Client: A tryptophan stands beside a phenylalanine on a helix of my target, a DUF222 domain-containing protein from Cellulomonas.

The target sequence: MTLVDQHHRVDPQVEARVRREVAGATWFQLAAATSRAHHEVDEARRGRDDDVLLRAVDRHTVLERVLAEATEQLHAPR

My starting antibody Fv: VH: QVQLVQSGAEVKKPGSSVKVSCKASGYTFGYYFDHWVRQAPGQGLEWIGVILPYGDLTAYNQKFKGRATITADKSTSTAYMELSSLRSEDTAVYYCARFEFVDEDDDFVPIVWGQGTLVTVSS VL: QIQLTQSPSSLSASVGDRVTITCSASSSSYELYWYQQKPGKAPKAWIYKASILASGVPSRFSGSGSGTDYTLTISSLQPEDFATYYCQQLNLNDSTFGGGTKVEIK

Structure prediction before any mutation:
Amino acid sequence: MTLVDQHHRVDPQVEARVRREVAGATWFQLAAATSRAHHEVDEARRGRDDDVLLRAVDRHTVLERVLAEATEQLHAPR
Amino acid sequence: QVQLVQSGAEVKKPGSSVKVSCKASGYTFGYYFDHWVRQAPGQGLEWIGVILPYGDLTAYNQKFKGRATITADKSTSTAYMELSSLRSEDTAVYYCARFEFVDEDDDFVPIVWGQGTLVTVSS
Amino acid sequence: QIQLTQSPSSLSASVGDRVTITCSASSSSYELYWYQQKPGKAPKAWIYKASILASGVPSRFSGSGSGTDYTLTISSLQPEDFATYYCQQLNLNDSTFGGGTKVEIK
Repeated sequence: MTLVDQHHRVDPQVEARVRREVAGATWFQLAAATSRAHHEVDEARRGRDDDVLLRAVDRHTVLERVLAEATEQLHAPR
Repeated sequence: QVQLVQSGAEVKKPGSSVKVSCKASGYTFGYYFDHWVRQAPGQGLEWIGVILPYGDLTAYNQKFKGRATITADKSTSTAYMELSSLRSEDTAVYYCARFEFVDEDDDFVPIVWGQGTLVTVSS
Repeated sequence: QIQLTQSPSSLSASVGDRVTITCSASSSSYELYWYQQKPGKAPKAWIYKASILASGVPSRFSGSGSGTDYTLTISSLQPEDFATYYCQQLNLNDSTFGGGTKVEIK
């Protein structure tokens, strides 16, 4: 069973919380946070604690979305 | 401890392109930005852009958008900056600089600069 | 794009002098870094996030400021401190450098 298949739909309350935590972050700060979250998913997979992995995947998923939105703004026409 | 080694000096004609490489030695995770900065003779530092190799995410100084292309090959820990349609005012030393992040203390990890690559654009 | 204005553009000072360099930003949302550069060399990171000294930087250096106004201070100038100092900001979608401050021996 892959964790990604079970967590592609993040709880809206989790998403709201993560977005609030990074409100006002620069693109550089968002990119760094996203990279850290990716590492935490990899660590959680090795540790085999399903609850820890669930939280790490959800956080990483939201940060990827926020980073993608911020990156889109960098490439948007002025 | 990371070291950045850049490709050698280049002499280019106006209208051509240059691609500068920046190879990291030492251990790195996907927790880093590779910035590109240039310095014309006797002038200050000018930011060109940055790449986060995780997801190939880039940002550019608007001055260079459309002429500069920053890429990375994570498997070789090498970043590249290509500048097209070269003009004499593009003559400068081009630097790469790496900002590494490990955890919430990332701001204490040393920023490492490459040795610089002189690009001379002349007829 | 945030403009960084460094002042002065150059200065001459004697060993032992107190030196203050300023960096003023057109907008206040960013991280600020200081670099030291000696002729013919790559810049070195000197001060992180306005106030945190890089490893190996002597304690005679300090950084302060927030919002739009930042300073780098050398409490007692030493011969090895003669260099050009740059500030850099990182904001939402770009980065800029100040014009530099050259510190010369008198």

Consultant: All the structures and binding effects we discuss are computed, not measured. H: and L: mark the antibody's heavy and light chains, target residues have no prefix, and numbering is sequential along each chain.

Client: The starting design has no reliable pose, so its contacts are unknown. Does H:Ala59→Met, in CDR-H2, weaken binding?

Consultant: No, predicted binding looks unaffected. There is still no dependable pose to interpret, and the starting design remains the current lead.

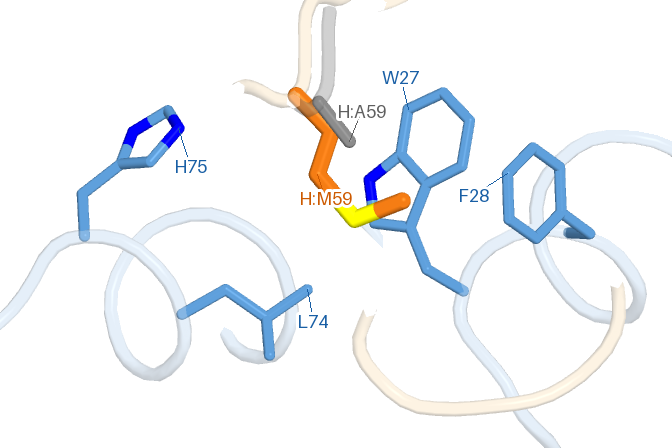
H:Ala59→Met near Trp27, Phe28, Leu74 and His75, with the old side chain gray, the new one orange and target residues blue. Here and below, any dashes link polar atoms that lie close in one sampled model; the text counts only contacts that most of the models share.

Client: Is binding diminished in the variant combining H:Gly55→Tyr in CDR-H2 with L:Leu90→Lys in CDR-L3?

Consultant: No; it is predicted to be enhanced, and this becomes the current lead. A defined pose emerges: H:Tyr55 rests against Thr34 and Glu64 and hydrogen-bonds to His60, while L:Lys90 lies against Phe28. Either change, or both, could anchor it.

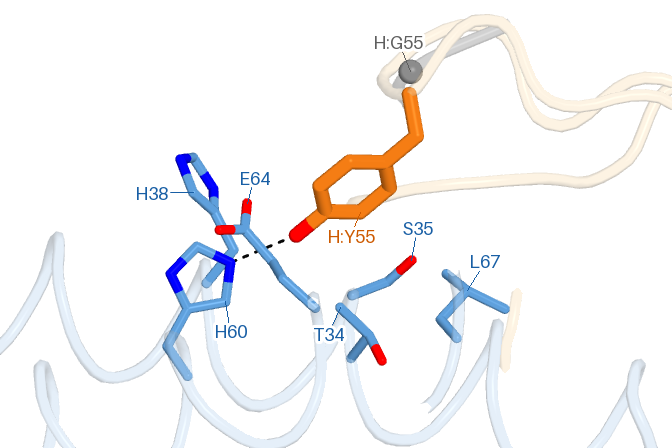
H:Gly55→Tyr with Thr34, His60 and Glu64.

Client: H:Tyr31 in CDR-H1 contacts Ser35 and hydrogen-bonds to His38; H:Glu104 in CDR-H3 has no lasting contact. Are H:Tyr31→Phe and H:Glu104→Thr together an improvement?

Consultant: No; modelled binding is neither better nor worse, so neither is kept. H:Phe31 meets both residues without the hydrogen bond, and H:Thr104 grazes Arg36. H:Tyr55 adds a hydrogen bond to Glu64 and contact with Leu67. The retained ring probably preserves most of the fit.

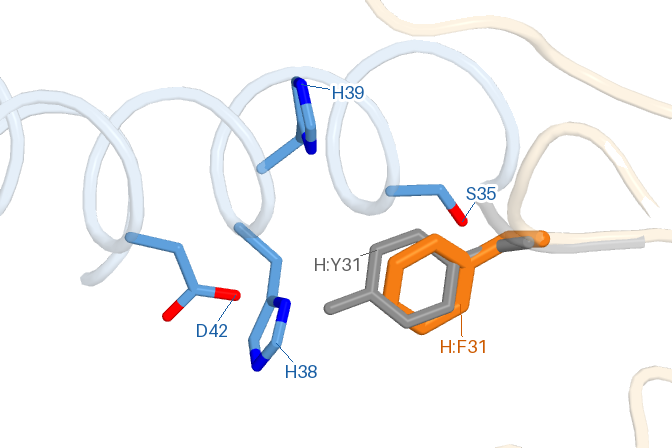
H:Tyr31→Phe with Ser35, His38, His39 and Asp42.

Client: H:Phe33 in CDR-H1 sits against Trp27, Phe28 and Ala31, and H:Val102 in CDR-H3 has a backbone hydrogen bond to Arg36. Do H:Phe33→Tyr and H:Val102→Tyr leave affinity intact?

Consultant: No, predicted affinity drops sharply, and the pair is discarded. The pose becomes uncertain. Added bulk may be responsible, but this variant cannot show at which position.

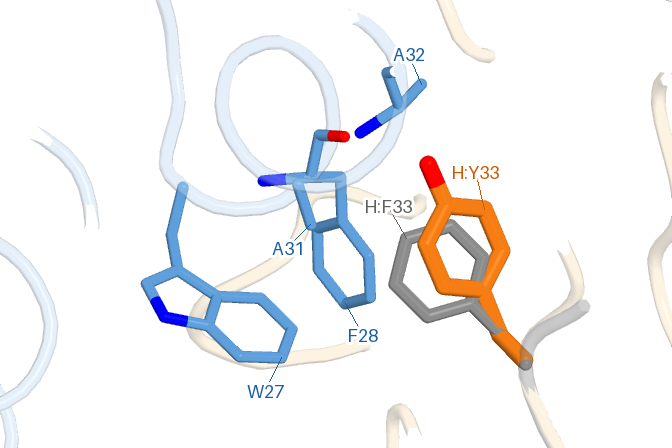
H:Phe33→Tyr laid onto the earlier pose, with Trp27, Phe28 and Ala31.

Client: Back at the Ser35 and His38 contact, does H:Tyr31→Phe alone weaken binding?

Consultant: No, computed binding looks unaffected, and the current lead stands. The ring now touches Ser35 and His39, suggesting that the tyrosine's hydrogen bond is dispensable.

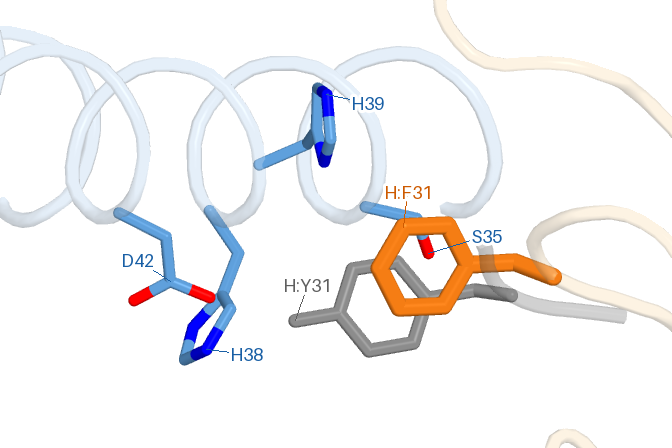
H:Tyr31→Phe beside Ser35, His38 and His39.

Client: H:Asp105 in CDR-H3 has no consistent target partner. Is binding diminished in the H:Asp105→Glu variant?

Consultant: No, it is predicted to be undiminished, with no gain to carry forward. The longer acid brushes Arg36, probably too lightly to matter, and H:Tyr31 picks up His39.

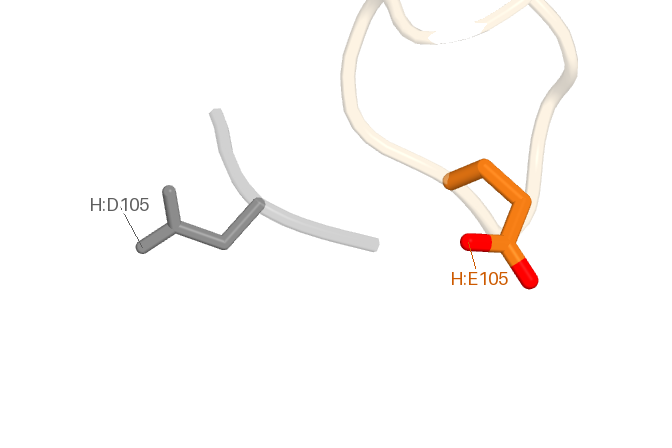
H:Asp105→Glu, with the old binder laid onto the new pose and no target residue close enough to draw.

Client: L:Asn93 in CDR-L3 only grazes Leu74. Does L:Asn93→Leu represent an improvement?

Consultant: No, a large predicted regression, so asparagine stays. The variant has no trustworthy pose. That faint contact doesn't explain the loss; perhaps the polar amide supports the loop's shape.

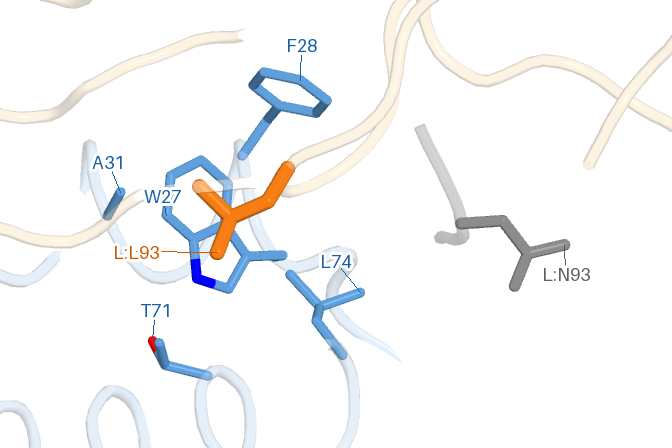
L:Asn93→Leu laid onto the earlier pose, with Trp27, Phe28 and Leu74.

Client: L:Asp94 in CDR-L3 skims Phe28. Does L:Asp94→Thr, together with H:Asp105→Glu at that unengaged position, leave affinity intact?

Consultant: Yes, modelled affinity is intact, and the current lead is unchanged. L:Thr94 also skims Phe28 and H:Glu105 finds no steady partner, so both seem peripheral. Elsewhere, H:Tyr55 hydrogen-bonds to Glu64 and H:Leu57 meets Trp27, while H:Glu104 approaches the similarly charged Glu40.

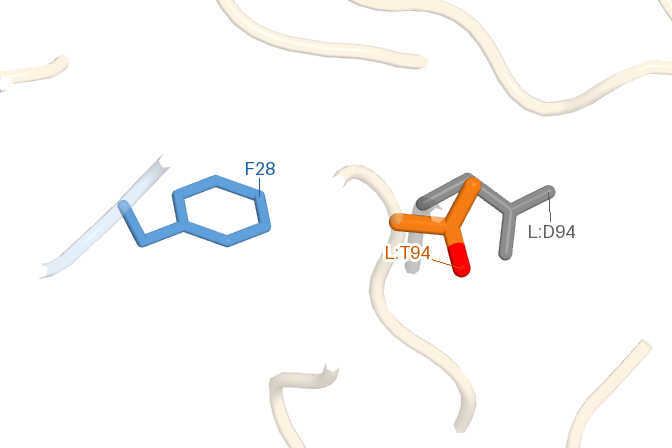
L:Asp94→Thr beside Phe28.

Client: H:Leu52 in CDR-H2 rests on Ala31. Does H:Leu52→Gln weaken binding?

Consultant: Yes, it is predicted to, so leucine stays. The pose is no longer well defined. A polar amide is probably a poor partner for alanine's methyl group.

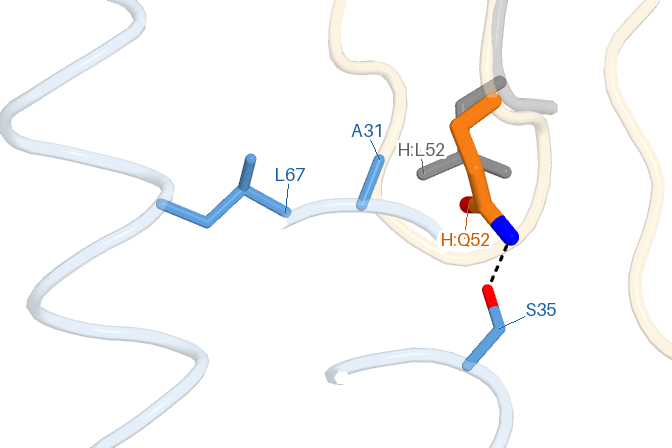
H:Leu52→Gln with Ala31, Ser35 and Leu67.

Client: Returning to the ring against Trp27, Phe28 and Ala31, is binding diminished with H:Phe33→Tyr alone?

Consultant: Yes, diminished in the prediction, and the change is dropped. No reliable pose remains. The added hydroxyl may crowd this nonpolar patch or be buried without a partner.

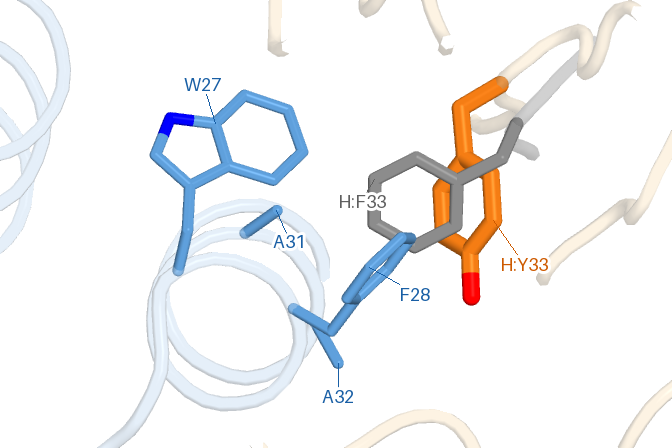
H:Phe33→Tyr with Trp27, Phe28, Ala31 and Ala32.

Client: At that same patch, does H:Phe33→Leu represent an improvement?

Consultant: Yes, a large predicted improvement, making it the current lead. Leucine keeps Trp27 and Phe28 but gives up Ala31. Meanwhile H:Leu52 reaches Trp27, H:Leu57 reaches Ala68, and framework H:Tyr60 reaches His75. A smaller hydrophobic side chain plausibly lets the surrounding surface settle closer.

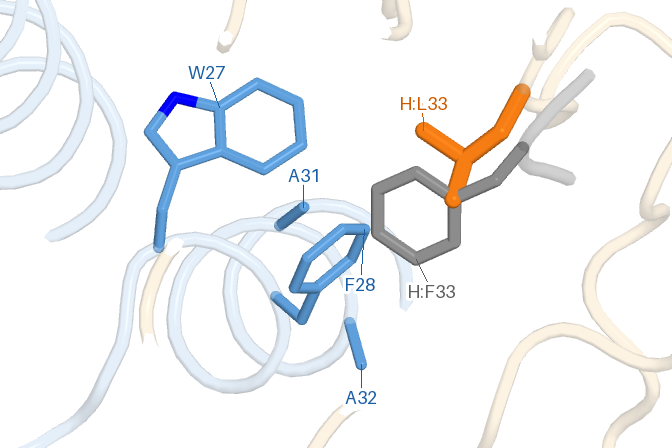
H:Phe33→Leu with Trp27, Phe28, Ala31 and Ala32.

Client: H:Leu52 now touches both Trp27 and Ala31. Does H:Leu52→Gly leave affinity intact?

Consultant: No, expected affinity drops steeply, and leucine is retained. The antibody can no longer be placed with confidence. Glycine likely leaves a cavity and loosens the loop; taken with the glutamine variant, this suggests a need for nonpolar bulk.

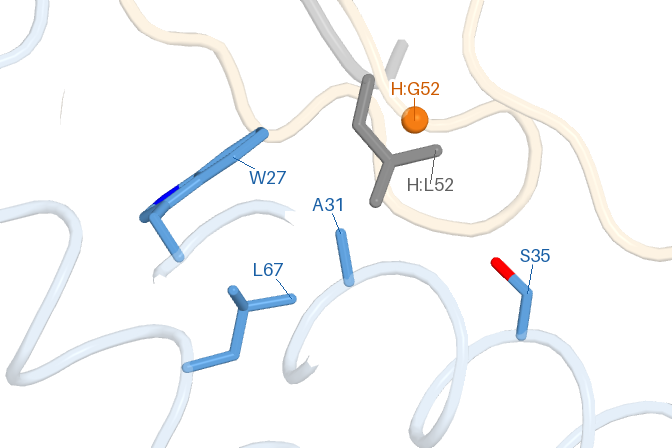
H:Leu52→Gly with Trp27, Ala31, Ser35 and Leu67.

Client: H:Phe108 in CDR-H3 covers Ala31, Ala32 and Ser35. Does H:Phe108→Glu weaken binding?

Consultant: Yes, severely in the model, so it is rejected. Glutamate makes no stable contact, probably because these small residues offer a surface for a ring but no countercharge. H:Leu33 loses Phe28, H:Phe101 trades Arg36 for Ala31, and H:Lys65 loses its hydrogen bond to Ala76's backbone. A new backbone hydrogen bond between L:Leu92 and Trp27 doesn't compensate.

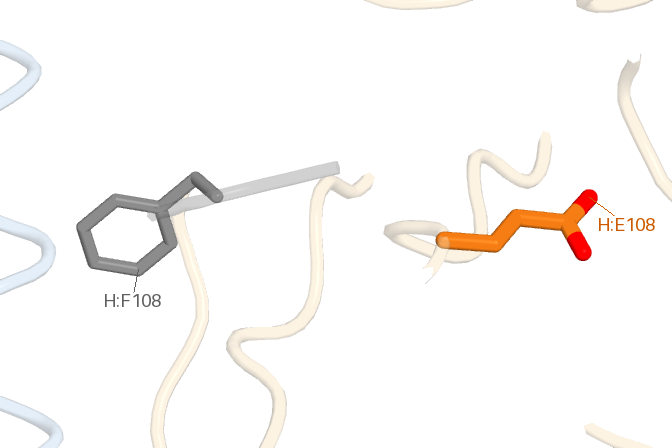
H:Phe108→Glu, with the old binder laid onto the new pose and no target residue close enough to draw.

Client: H:Ala59 touches Trp27 in the current lead. Is binding diminished in the H:Ala59→Leu variant?

Consultant: No, predicted binding is undiminished but no better, so alanine stays. Leucine also reaches Phe28 and Leu74, while hydrogen bonds from H:Thr58 to His75 and H:Lys65 to Ala76 disappear. The gains and losses may cancel.

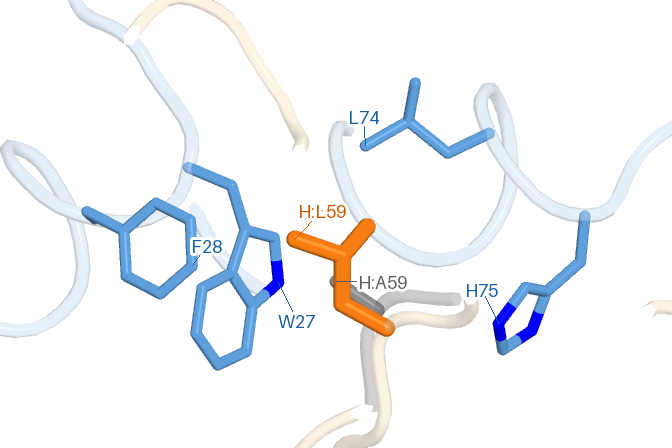
H:Ala59→Leu with Trp27, Phe28, Leu74 and His75.

Client: H:Tyr55 lies against Thr34, His60 and Glu64, hydrogen-bonding to His60. Does H:Tyr55→Asn represent an improvement?

Consultant: No, a predicted regression, and tyrosine stays. Asparagine merely brushes Leu67 and H:Leu52 loses Trp27, although H:Tyr54 gains a hydrogen bond to Glu64 and H:Asp103 a backbone one to Arg36. Asparagine seems too short to span the surface the ring covers.

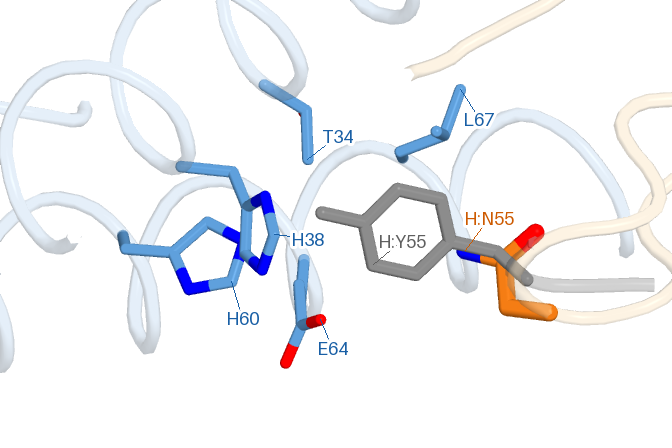
H:Tyr55→Asn with Thr34, His60, Glu64 and Leu67.

Client: H:Leu57 in CDR-H2 contacts Leu67, Ala68 and Thr71, and H:Phe108 still covers Ala31, Ala32 and Ser35. Do H:Leu57→Met and H:Phe108→Tyr leave affinity intact?

Consultant: Yes, computed affinity is intact, though neither is adopted. Both keep those contacts, and H:Tyr108 adds a hydrogen bond to Ser35. H:Asp103 exchanges its His39 hydrogen bond for a backbone one to Arg36 and moves away from the negative Glu43. Similar shape and chemistry apparently suffice.

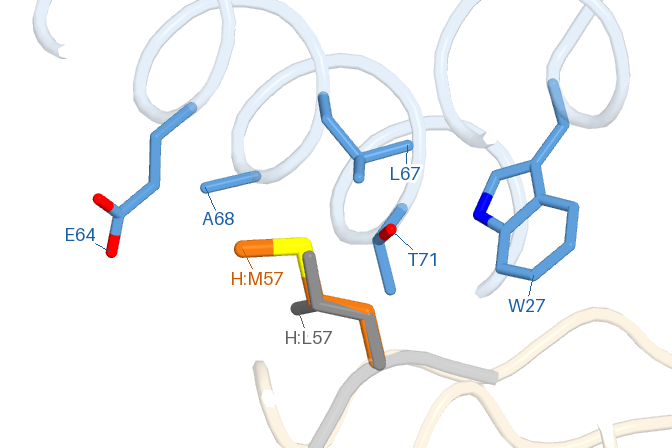
H:Leu57→Met with Leu67, Ala68 and Thr71.

Client: H:Pro110 in CDR-H3 makes no persistent target contact, while L:Lys90 lies against Phe28. Do H:Pro110→Ile and L:Lys90→Leu weaken binding?

Consultant: Yes, greatly, according to the prediction; both are discarded. H:Ile110 remains unengaged and L:Leu90 still meets Phe28, yet H:Leu33 loses Phe28, H:Leu57 loses Ala68 and H:Lys65 loses Ala76. Altered loop geometry might shift the interface, but neither change can be singled out.

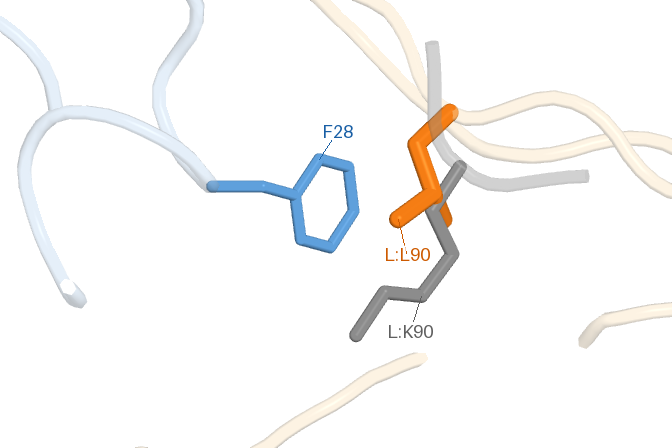
L:Lys90→Leu beside Phe28.

Client: H:Tyr31 now touches Ser35, His38 and His39, hydrogen-bonding to His38 and Asp42. Is binding diminished in the H:Tyr31→Asn variant?

Consultant: No; predicted binding is enhanced, and this becomes the current lead. Asparagine sits against Ser35 and hydrogen-bonds to both Ser35 and His38. H:Leu52 loses Trp27, but H:Asp103 is no longer close to Glu43. Since phenylalanine merely matches tyrosine, the benefit may come from a compact polar fit, reduced charge repulsion, or both.

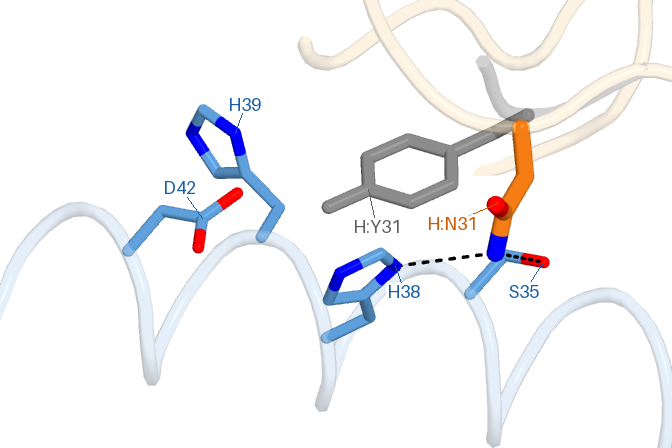
H:Tyr31→Asn with Ser35, His38, His39 and Asp42.

Client: Which design comes out best overall?

Consultant: The one carrying H:Gly55→Tyr, L:Leu90→Lys, H:Phe33→Leu and H:Tyr31→Asn. It has a confidently modelled interface and is predicted to bind far better than the start.

Its sequence: VH: QVQLVQSGAEVKKPGSSVKVSCKASGYTFGNYLDHWVRQAPGQGLEWIGVILPYYDLTAYNQKFKGRATITADKSTSTAYMELSSLRSEDTAVYYCARFEFVDEDDDFVPIVWGQGTLVTVSS VL: QIQLTQSPSSLSASVGDRVTITCSASSSSYELYWYQQKPGKAPKAWIYKASILASGVPSRFSGSGSGTDYTLTISSLQPEDFATYYCQQKNLNDSTFGGGTKVEIK

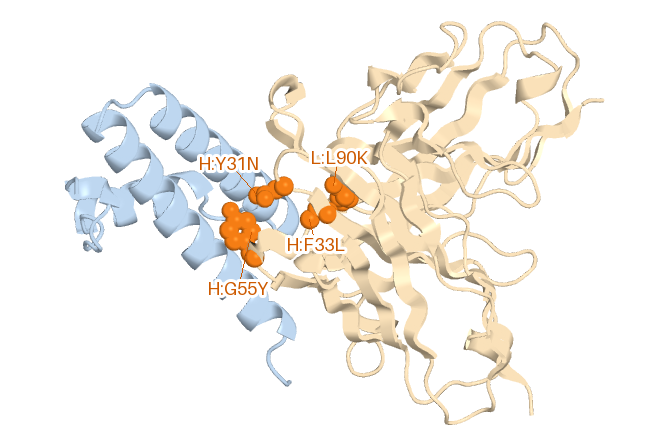
The whole final complex, with the target pale blue, the binder pale orange and side chains that differ from the start as orange spheres.

Client: What does this target want from a binder?

Consultant: The predictions favor a snug, mostly nonpolar cradle for Trp27 and Phe28, with leucine at H:33 supported by H:Trp47, H:Val50, L:Lys90 and L:Asn93, which in the final model hydrogen-bonds to Trp27's backbone. Along the helical face from Ala31 to His38, they favor leucine at H:52, an aromatic ring at H:108 and a small hydrogen-bonding amide at H:31. They also favor tyrosine at H:55, bridging Thr34 to His60 and Glu64, and accept leucine or methionine at H:57. Polar links, including a salt bridge from H:Asp106 to Arg36, complete the modelled interface.

They disfavor aromatic bulk at H:33, glutamine or glycine at H:52, an acid at H:108, a short side chain at H:55, leucine at L:93, and the paired replacement of H:Pro110 and L:Lys90. The changes tried at H:59, H:104, H:105 and L:94 bring no predicted gain, so matching size and polarity at the central positions appears to matter more than adding contacts.